# Editing a nanobody against an HTH cro/C1-type protein

The target was an HTH cro/C1-type domain-containing protein from Acholeplasmataceae.

Target sequence: MTILRLKEYRESLKISQRELANLLEITQAHYWKWEKGLSLPNAKQIVRLCEIFKCTPNDLFGFRGVHEVVGQMIDDAE

Starting nanobody, numbered sequentially along the chain: QVQLQESGGGLVQAGGSLRLSCAASGNTFRIVTMGWYRQAPGKERELVAGINSLDIIKYADSVKGRFTISRDNAKNTVYLQMNSLKPEDTAVYYCAVDKILLGSPRVSEEYWGQGTQVTVSS

In silico complex, binder last:
């Protein structure tokens, strides 16, 4: 299980790991570790990924939003 | 090179509906987002709705609940269904796409249609 939706975004654009790694100026092996959840991009690299994918960090992480999650937990407790 | 062809604009009575279409042609690989902007006379161009490659959608607050963006991946076409139209929606509507540039320090390039007029009469 990975924290970031990197593979989903990359495959939706039909680009290879090598091509995306080149845009990020890292090795393909380094990028591969991100997709496998074996390492994480730093904050600067997350901003770069968001620029490439035209998304927010929440979109990249697949977050539902803190307020929505908290509201759902309260509803379930009732 | 991406060419954008908009259609579906026109004159409609308040409360009516219109459906805009924008077909992308040419080199349509790696389109990241497709969307609609509008510009009323004397006002700045504003985002109306956008959709990304994973179908994540953003709307301007002023159109939420009334407008629906969608796309057809097979046709590289984006649609804007505009319901419950108001005179304040009168503007030139522009289609825009962002495309990833591989092998370039620039991440993406933006392409625009020529615009289609939407006029909502009271």
């Amino acid at each position: 299980m990975t924290i970031l939706r990197l593979k989903e975004y990359r495959e939706s654009l039909k680009i290879s790991q090598r091509e995306l790694a080149n845009l990020l100026e890292i090795t393909q092996a380094h990028y591969w570790k991100w997709e496998k959840g074996l390492s994480l991009p730093n904050a600067k690299q997350i901003v770069r990924l968001c620029e490439i994918f035209k998304c927010t960090p929440n979109d990249l992480f697949g977050f539902r939003g803190v307020h929505e999650v908290v509201g759902q937990m309260i509803d379930d407790a009732e | 090179q991406v060419q954008l062809q908009e259609s579906g604009g026109g004159l409609v009575q308040a409360g009516g509906s219109l459906r805009l279409s924008c077909a992308a042609s040419g080199n349509t690989f790696r389109i990241v987002t497709m969307g609609w902007y509008r510009q009323a006379p004397g006002k700045e161009r504003e985002l109306v709705a956008g959709i990304n490659s994973l179908d994540i959608i953003k709307y301007a607050d002023s159109v939420k609940g009334r407008f629906t963006i969608s796309r057809d991946n097979a046709k590289n076409t984006v649609y804007l269904q505009m319901n419950s139209l108001k005179p304040e929606d009168t503007a030139v509507y522009y289609c825009a796409v962002d495309k990833i540039l591989l092998g370039s320090p620039r991440v993406s390039e933006e392409y625009w249609g020529q615009g289609t007029q939407v006029t909502v009469s009271s």

Every structure and binding effect described here was computed, and none was measured.

## N52Q+I100W+L102D

We began in the binder's CDR2 and CDR3. N52 hydrogen-bonded to target Y9, I100 lay against target L13 and I52, and L102 met target I15, E19 and L23.

Computed binding went down, and the mutant could not be placed reliably. Aspartate near the target's acidic E19 was one plausible problem, but any of the edits could have contributed.

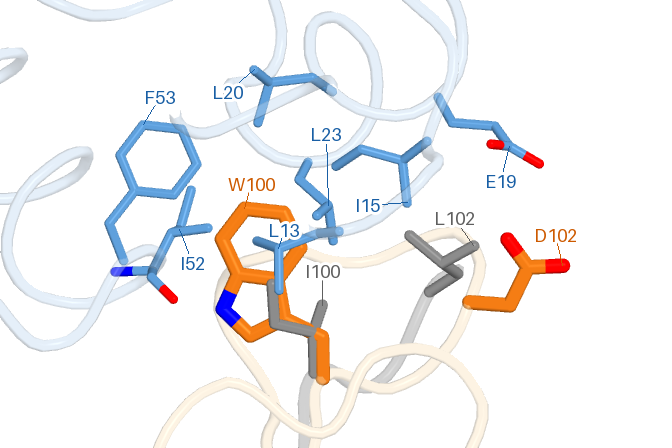
I100W+L102D overlaid on the parent's pose near target L13, E19 and I52, with old side chains gray, new ones orange and target residues blue. In every panel, a dashed line is a polar contact in that particular model; some don't hold up in repeat predictions, and the text doesn't count them.

## V32P

In CDR1, V32 nestled against target L13, F53 and K54.

Proline was predicted to destabilize the complex, leaving the pose uncertain. Its ring restricts the backbone and removes an amide hydrogen, which may have distorted the loop.

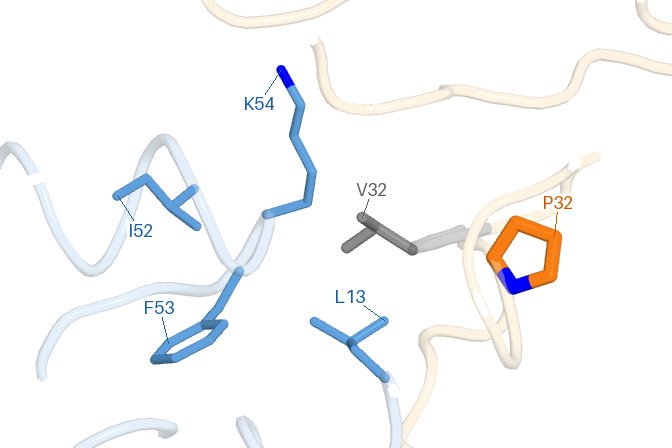
V32P on the parent's pose, beside target L13, F53 and K54.

## T33D+N52V+L54F

Binder T33 touched target K54, N52 bonded to target Y9, and binder L54 rested on target E8 and Y9.

Down went computed binding, with no dependable pose. Valine cannot make asparagine's side-chain hydrogen bond, a possible cost that this mutant did not isolate.

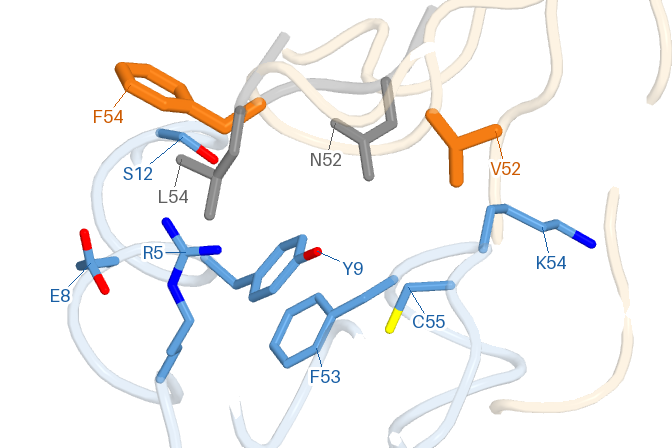
L54F+N52V on the parent's pose, near target E8 and Y9.

## L54W+L102Y+S108G

Here aromatics replaced the binder's leucines beside target E8 and Y9 and beside I15, E19 and L23. Glycine replaced S108, which hydrogen-bonded to target K54.

The combination was predicted to destabilize the complex, and its placement was unclear. Either added bulk or the missing hydroxyl could have been responsible.

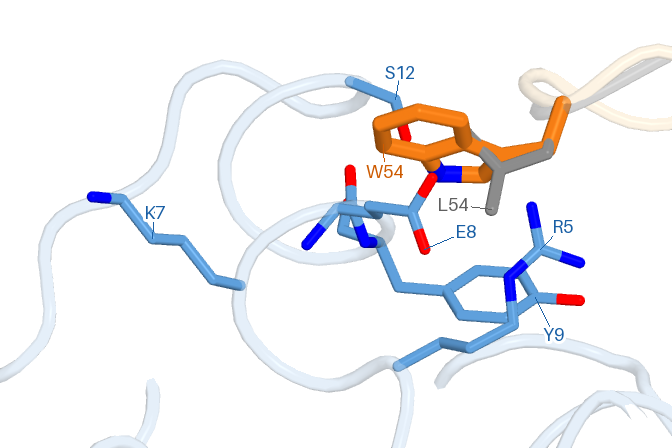
L54W on the parent's pose, near target E8 and Y9.

## D98S

In CDR3, D98 sat against target K54.

This edit alone lowered computed binding and left no trustworthy pose. The likely lesson was that the target's lysine favored a negative charge nearby, which serine could not supply.

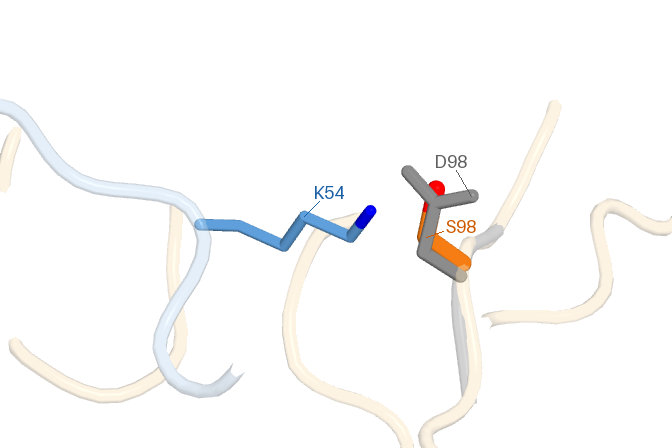
D98S on the parent's pose, beside target K54.

## I100L+S108T

Next came two conservative swaps, at the binder's I100, against target L13 and I52, and S108, bonded to target K54.

Computed binding fell, and the pose was unresolved. Both edits preserved chemistry while changing branching, so shape may have mattered.

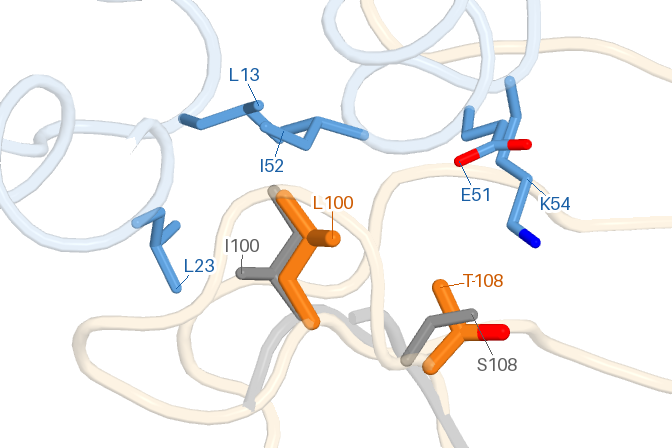
I100L+S108T on the parent's pose, near target L13, I52 and K54.

## L54Q+I100T+S108T

This mutant made binder L54, beside target E8 and Y9, and I100, beside target L13 and I52, polar. It also changed the serine bonded to target K54.

The prediction was a destabilized complex, again without a reliable placement. Losing hydrophobic surface was a plausible cause, though S108T could have played a part.

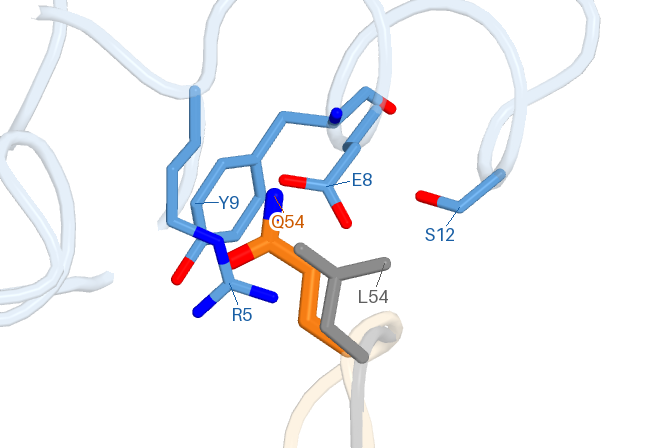
L54Q on the parent's pose, near target E8 and Y9.

## T33Y+S53A+L102R

Binder T33 touched target K54, S53 hydrogen-bonded to target S12 and met L13, and L102 covered target I15, E19 and L23.

Computed binding stayed about level, so the starting design remained the parent. Y33 kept the contact with target K54, and binder D98 gained a salt bridge to that lysine. A53 still met target L13 and bonded to S12 through backbone, suggesting that the binder's hydroxyl was dispensable. R102 only grazed target E19. Gains and losses may have cancelled.

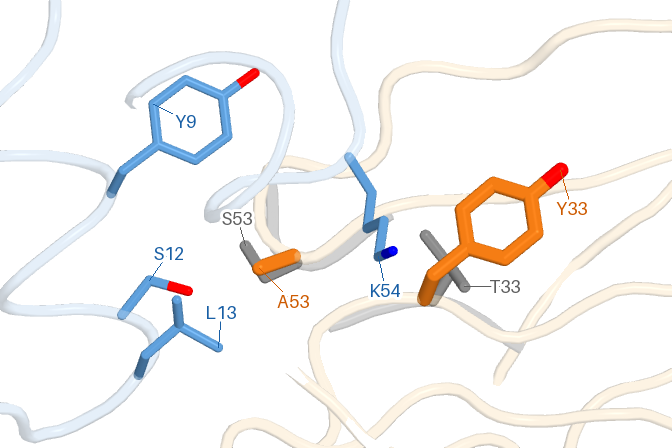
S53A+T33Y near target S12, L13 and K54.

## S53I

Now CDR2's S53, which bonded to target S12 and touched L13, changed alone.

Isoleucine was predicted to stabilize the complex, and this mutant became the parent. The hydrogen bond disappeared, but I53 lay across target Y9, S12 and L13. Covering that largely hydrophobic patch was apparently worth more than the polar contact.

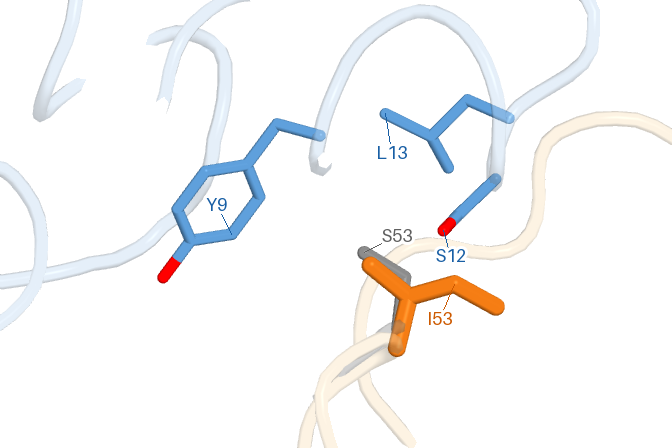
S53I beside target Y9, S12 and L13.

## F29D+V32T

In CDR1, F29 had no consistent contact with the target, while V32 met target L13, F53 and K54.

Computed binding went up, and both edits were carried forward. T32, similar in shape to valine, kept the same neighbors, and D29 brushed target L13 and K14. Meanwhile, binder I100 lost target L13, and L102 lost target I15. Attraction between aspartate and the target's K14 may have helped, but the contacts did not clearly explain the gain.

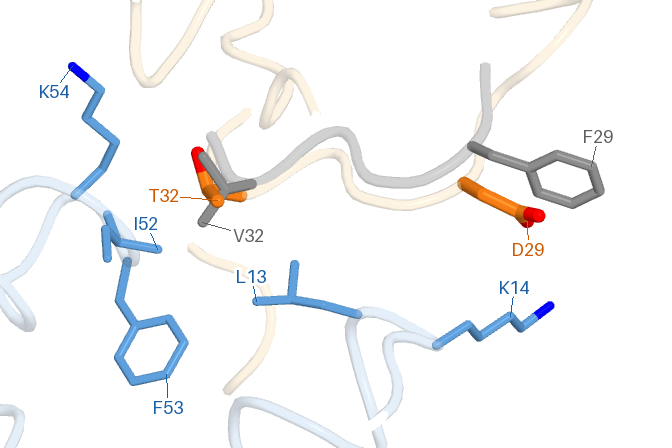
V32T+F29D near target L13, K14, F53 and K54.

## R30Y+L54K

Binder R30 made a backbone-to-backbone hydrogen bond with target L13 and leaned on I15. Binder L54 rested on target E8 and Y9.

Computed binding dropped sharply, and the pose became uncertain. Even with the target's E8 nearby, lysine may have been a poor substitute for leucine's packing, although R30Y could equally have caused the loss.

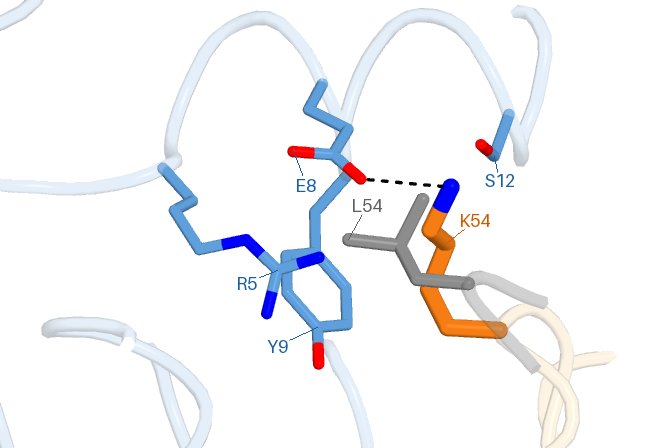
L54K near target E8 and Y9.

## T32I+K58A

The parent's T32 contacted target L13, F53 and K54, and its K58, in CDR2, formed a salt bridge with target D59.

Together these edits were predicted to destabilize the complex severely, with no credible placement. Alanine could not make that salt bridge, which was a possible cause, but neither edit was tested alone.

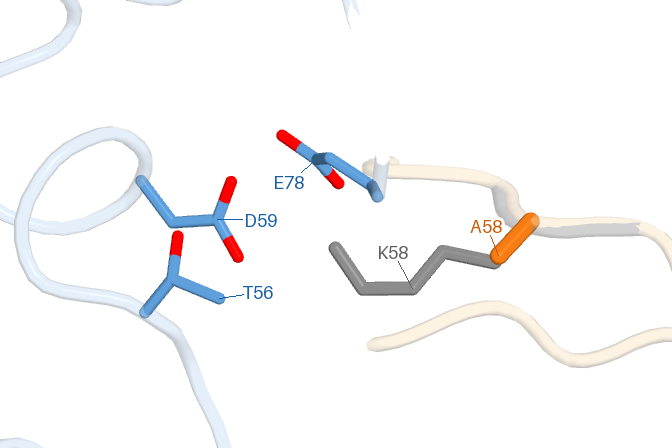
K58A on the parent's pose, near target D59.

## D29S

Binder D29 made only glancing contact with target L13 and K14.

With serine there, computed binding went down. S29 settled against target K14, while binder L102 lost target L23. Closer contact did not compensate, suggesting that the negative charge had been useful near the lysine.

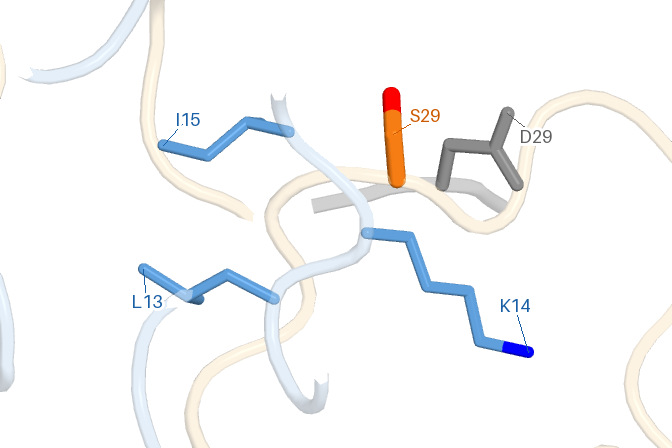
D29S near target L13 and K14.

## I31Y+T32Q

In CDR1, I31 skimmed target L13, and T32 sat against target L13, F53 and K54.

A large fall in computed binding followed. Y31 still only skimmed target L13. Q32 hydrogen-bonded to the backbone of target I52 and kept K54, but left L13 and F53. Binder I100 shifted from target I52 to L23, while T33 picked up target K54 and L102 regained I15. Those additions probably could not replace the hydrophobic contacts at binder position 32, though Y31 may share the blame.

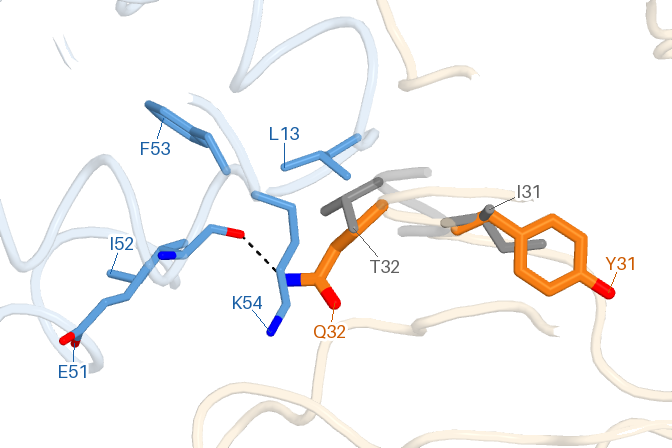
T32Q+I31Y near target L13, I52, F53 and K54.

## T32I+I100V+P105R

Binder T32 touched target L13, F53 and K54. In CDR3, I100 touched target I52, and P105 had no persistent partner.

This set was predicted to stabilize the complex and became the parent. I32 kept threonine's neighbors and added target Y9. V100 met target L13 instead of I52, R105 grazed target R48, and L102 recovered target I15. Fuller hydrophobic packing was a plausible reason, without credit going to any one edit. Since I32 was tolerated here, K58A became the stronger suspect in T32I+K58A.

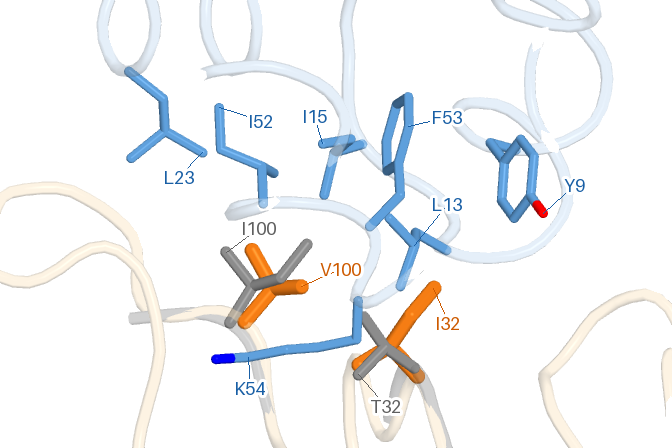
T32I+I100V near target Y9, L13, F53 and K54.

## T33F+V100I

Binder T33 lay against target K54, and V100 against target L13.

Computed binding rose, and both edits were kept. F33 and I100 retained those partners. Binder N52 gained hydrogen bonds to the backbone of target F53 and K54, and D98 formed a salt bridge with K54, while binder S108 lost its bond to that lysine. The same bridge had appeared in the mutant containing T33Y, so an aromatic ring may help position the lysine, though it was never tested alone.

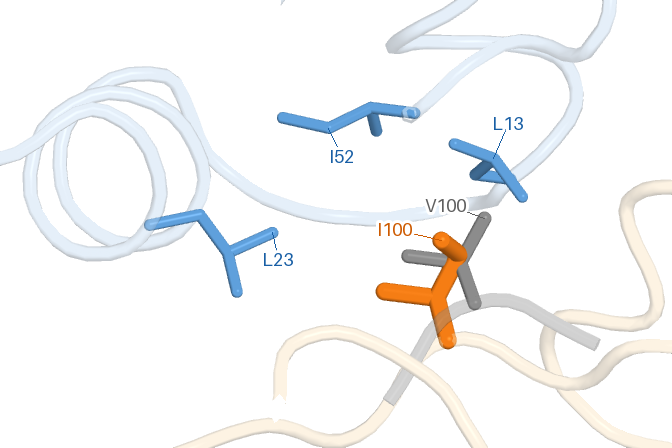
V100I near target L13, L23 and I52.

## The resulting design

That mutant was the overall best, with a confidently modelled interface and computed binding far above the start. Its net edits were F29D+V32I+T33F+S53I+P105R.

Final sequence: QVQLQESGGGLVQAGGSLRLSCAASGNTDRIIFMGWYRQAPGKERELVAGINILDIIKYADSVKGRFTISRDNAKNTVYLQMNSLKPEDTAVYYCAVDKILLGSRRVSEEYWGQGTQVTVSS

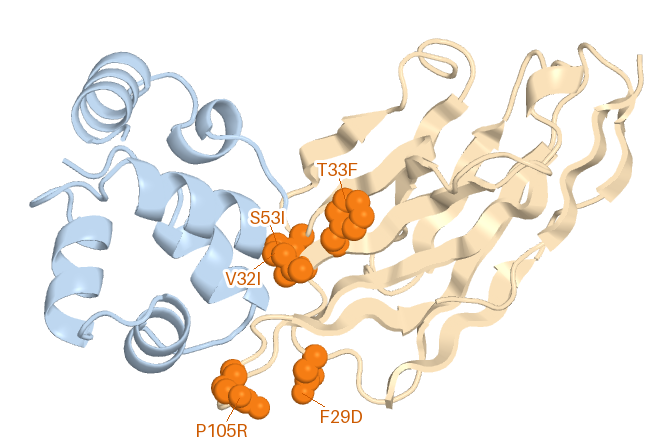
The final complex, with the target pale blue, the binder pale orange and side chains that differ from the start as orange spheres.

## What this target wants

The predictions favored hydrophobic cover over target Y9, L13 and F53, supplied by branched side chains at binder positions 32, 53 and 100. S53I gave the clearest evidence. Binder L54 met target E8 and Y9, while R30, L102 and V107 extended the interface across target I15, E19, L23 and I52.

Around target K54, the predictions favored an acid at binder position 98, asparagine at 52 to bond with the target's backbone and Y9, and possibly an aromatic at 33. They also preferred aspartate to serine at binder position 29, near target K14.

In the binder, they disfavored proline at 32 and serine at 98. Glutamine at 32, replacements for L54 and removal of K58 also accompanied predicted losses, but only in combinations, and K58's salt bridge was not among the final contacts, so those cautions were less certain.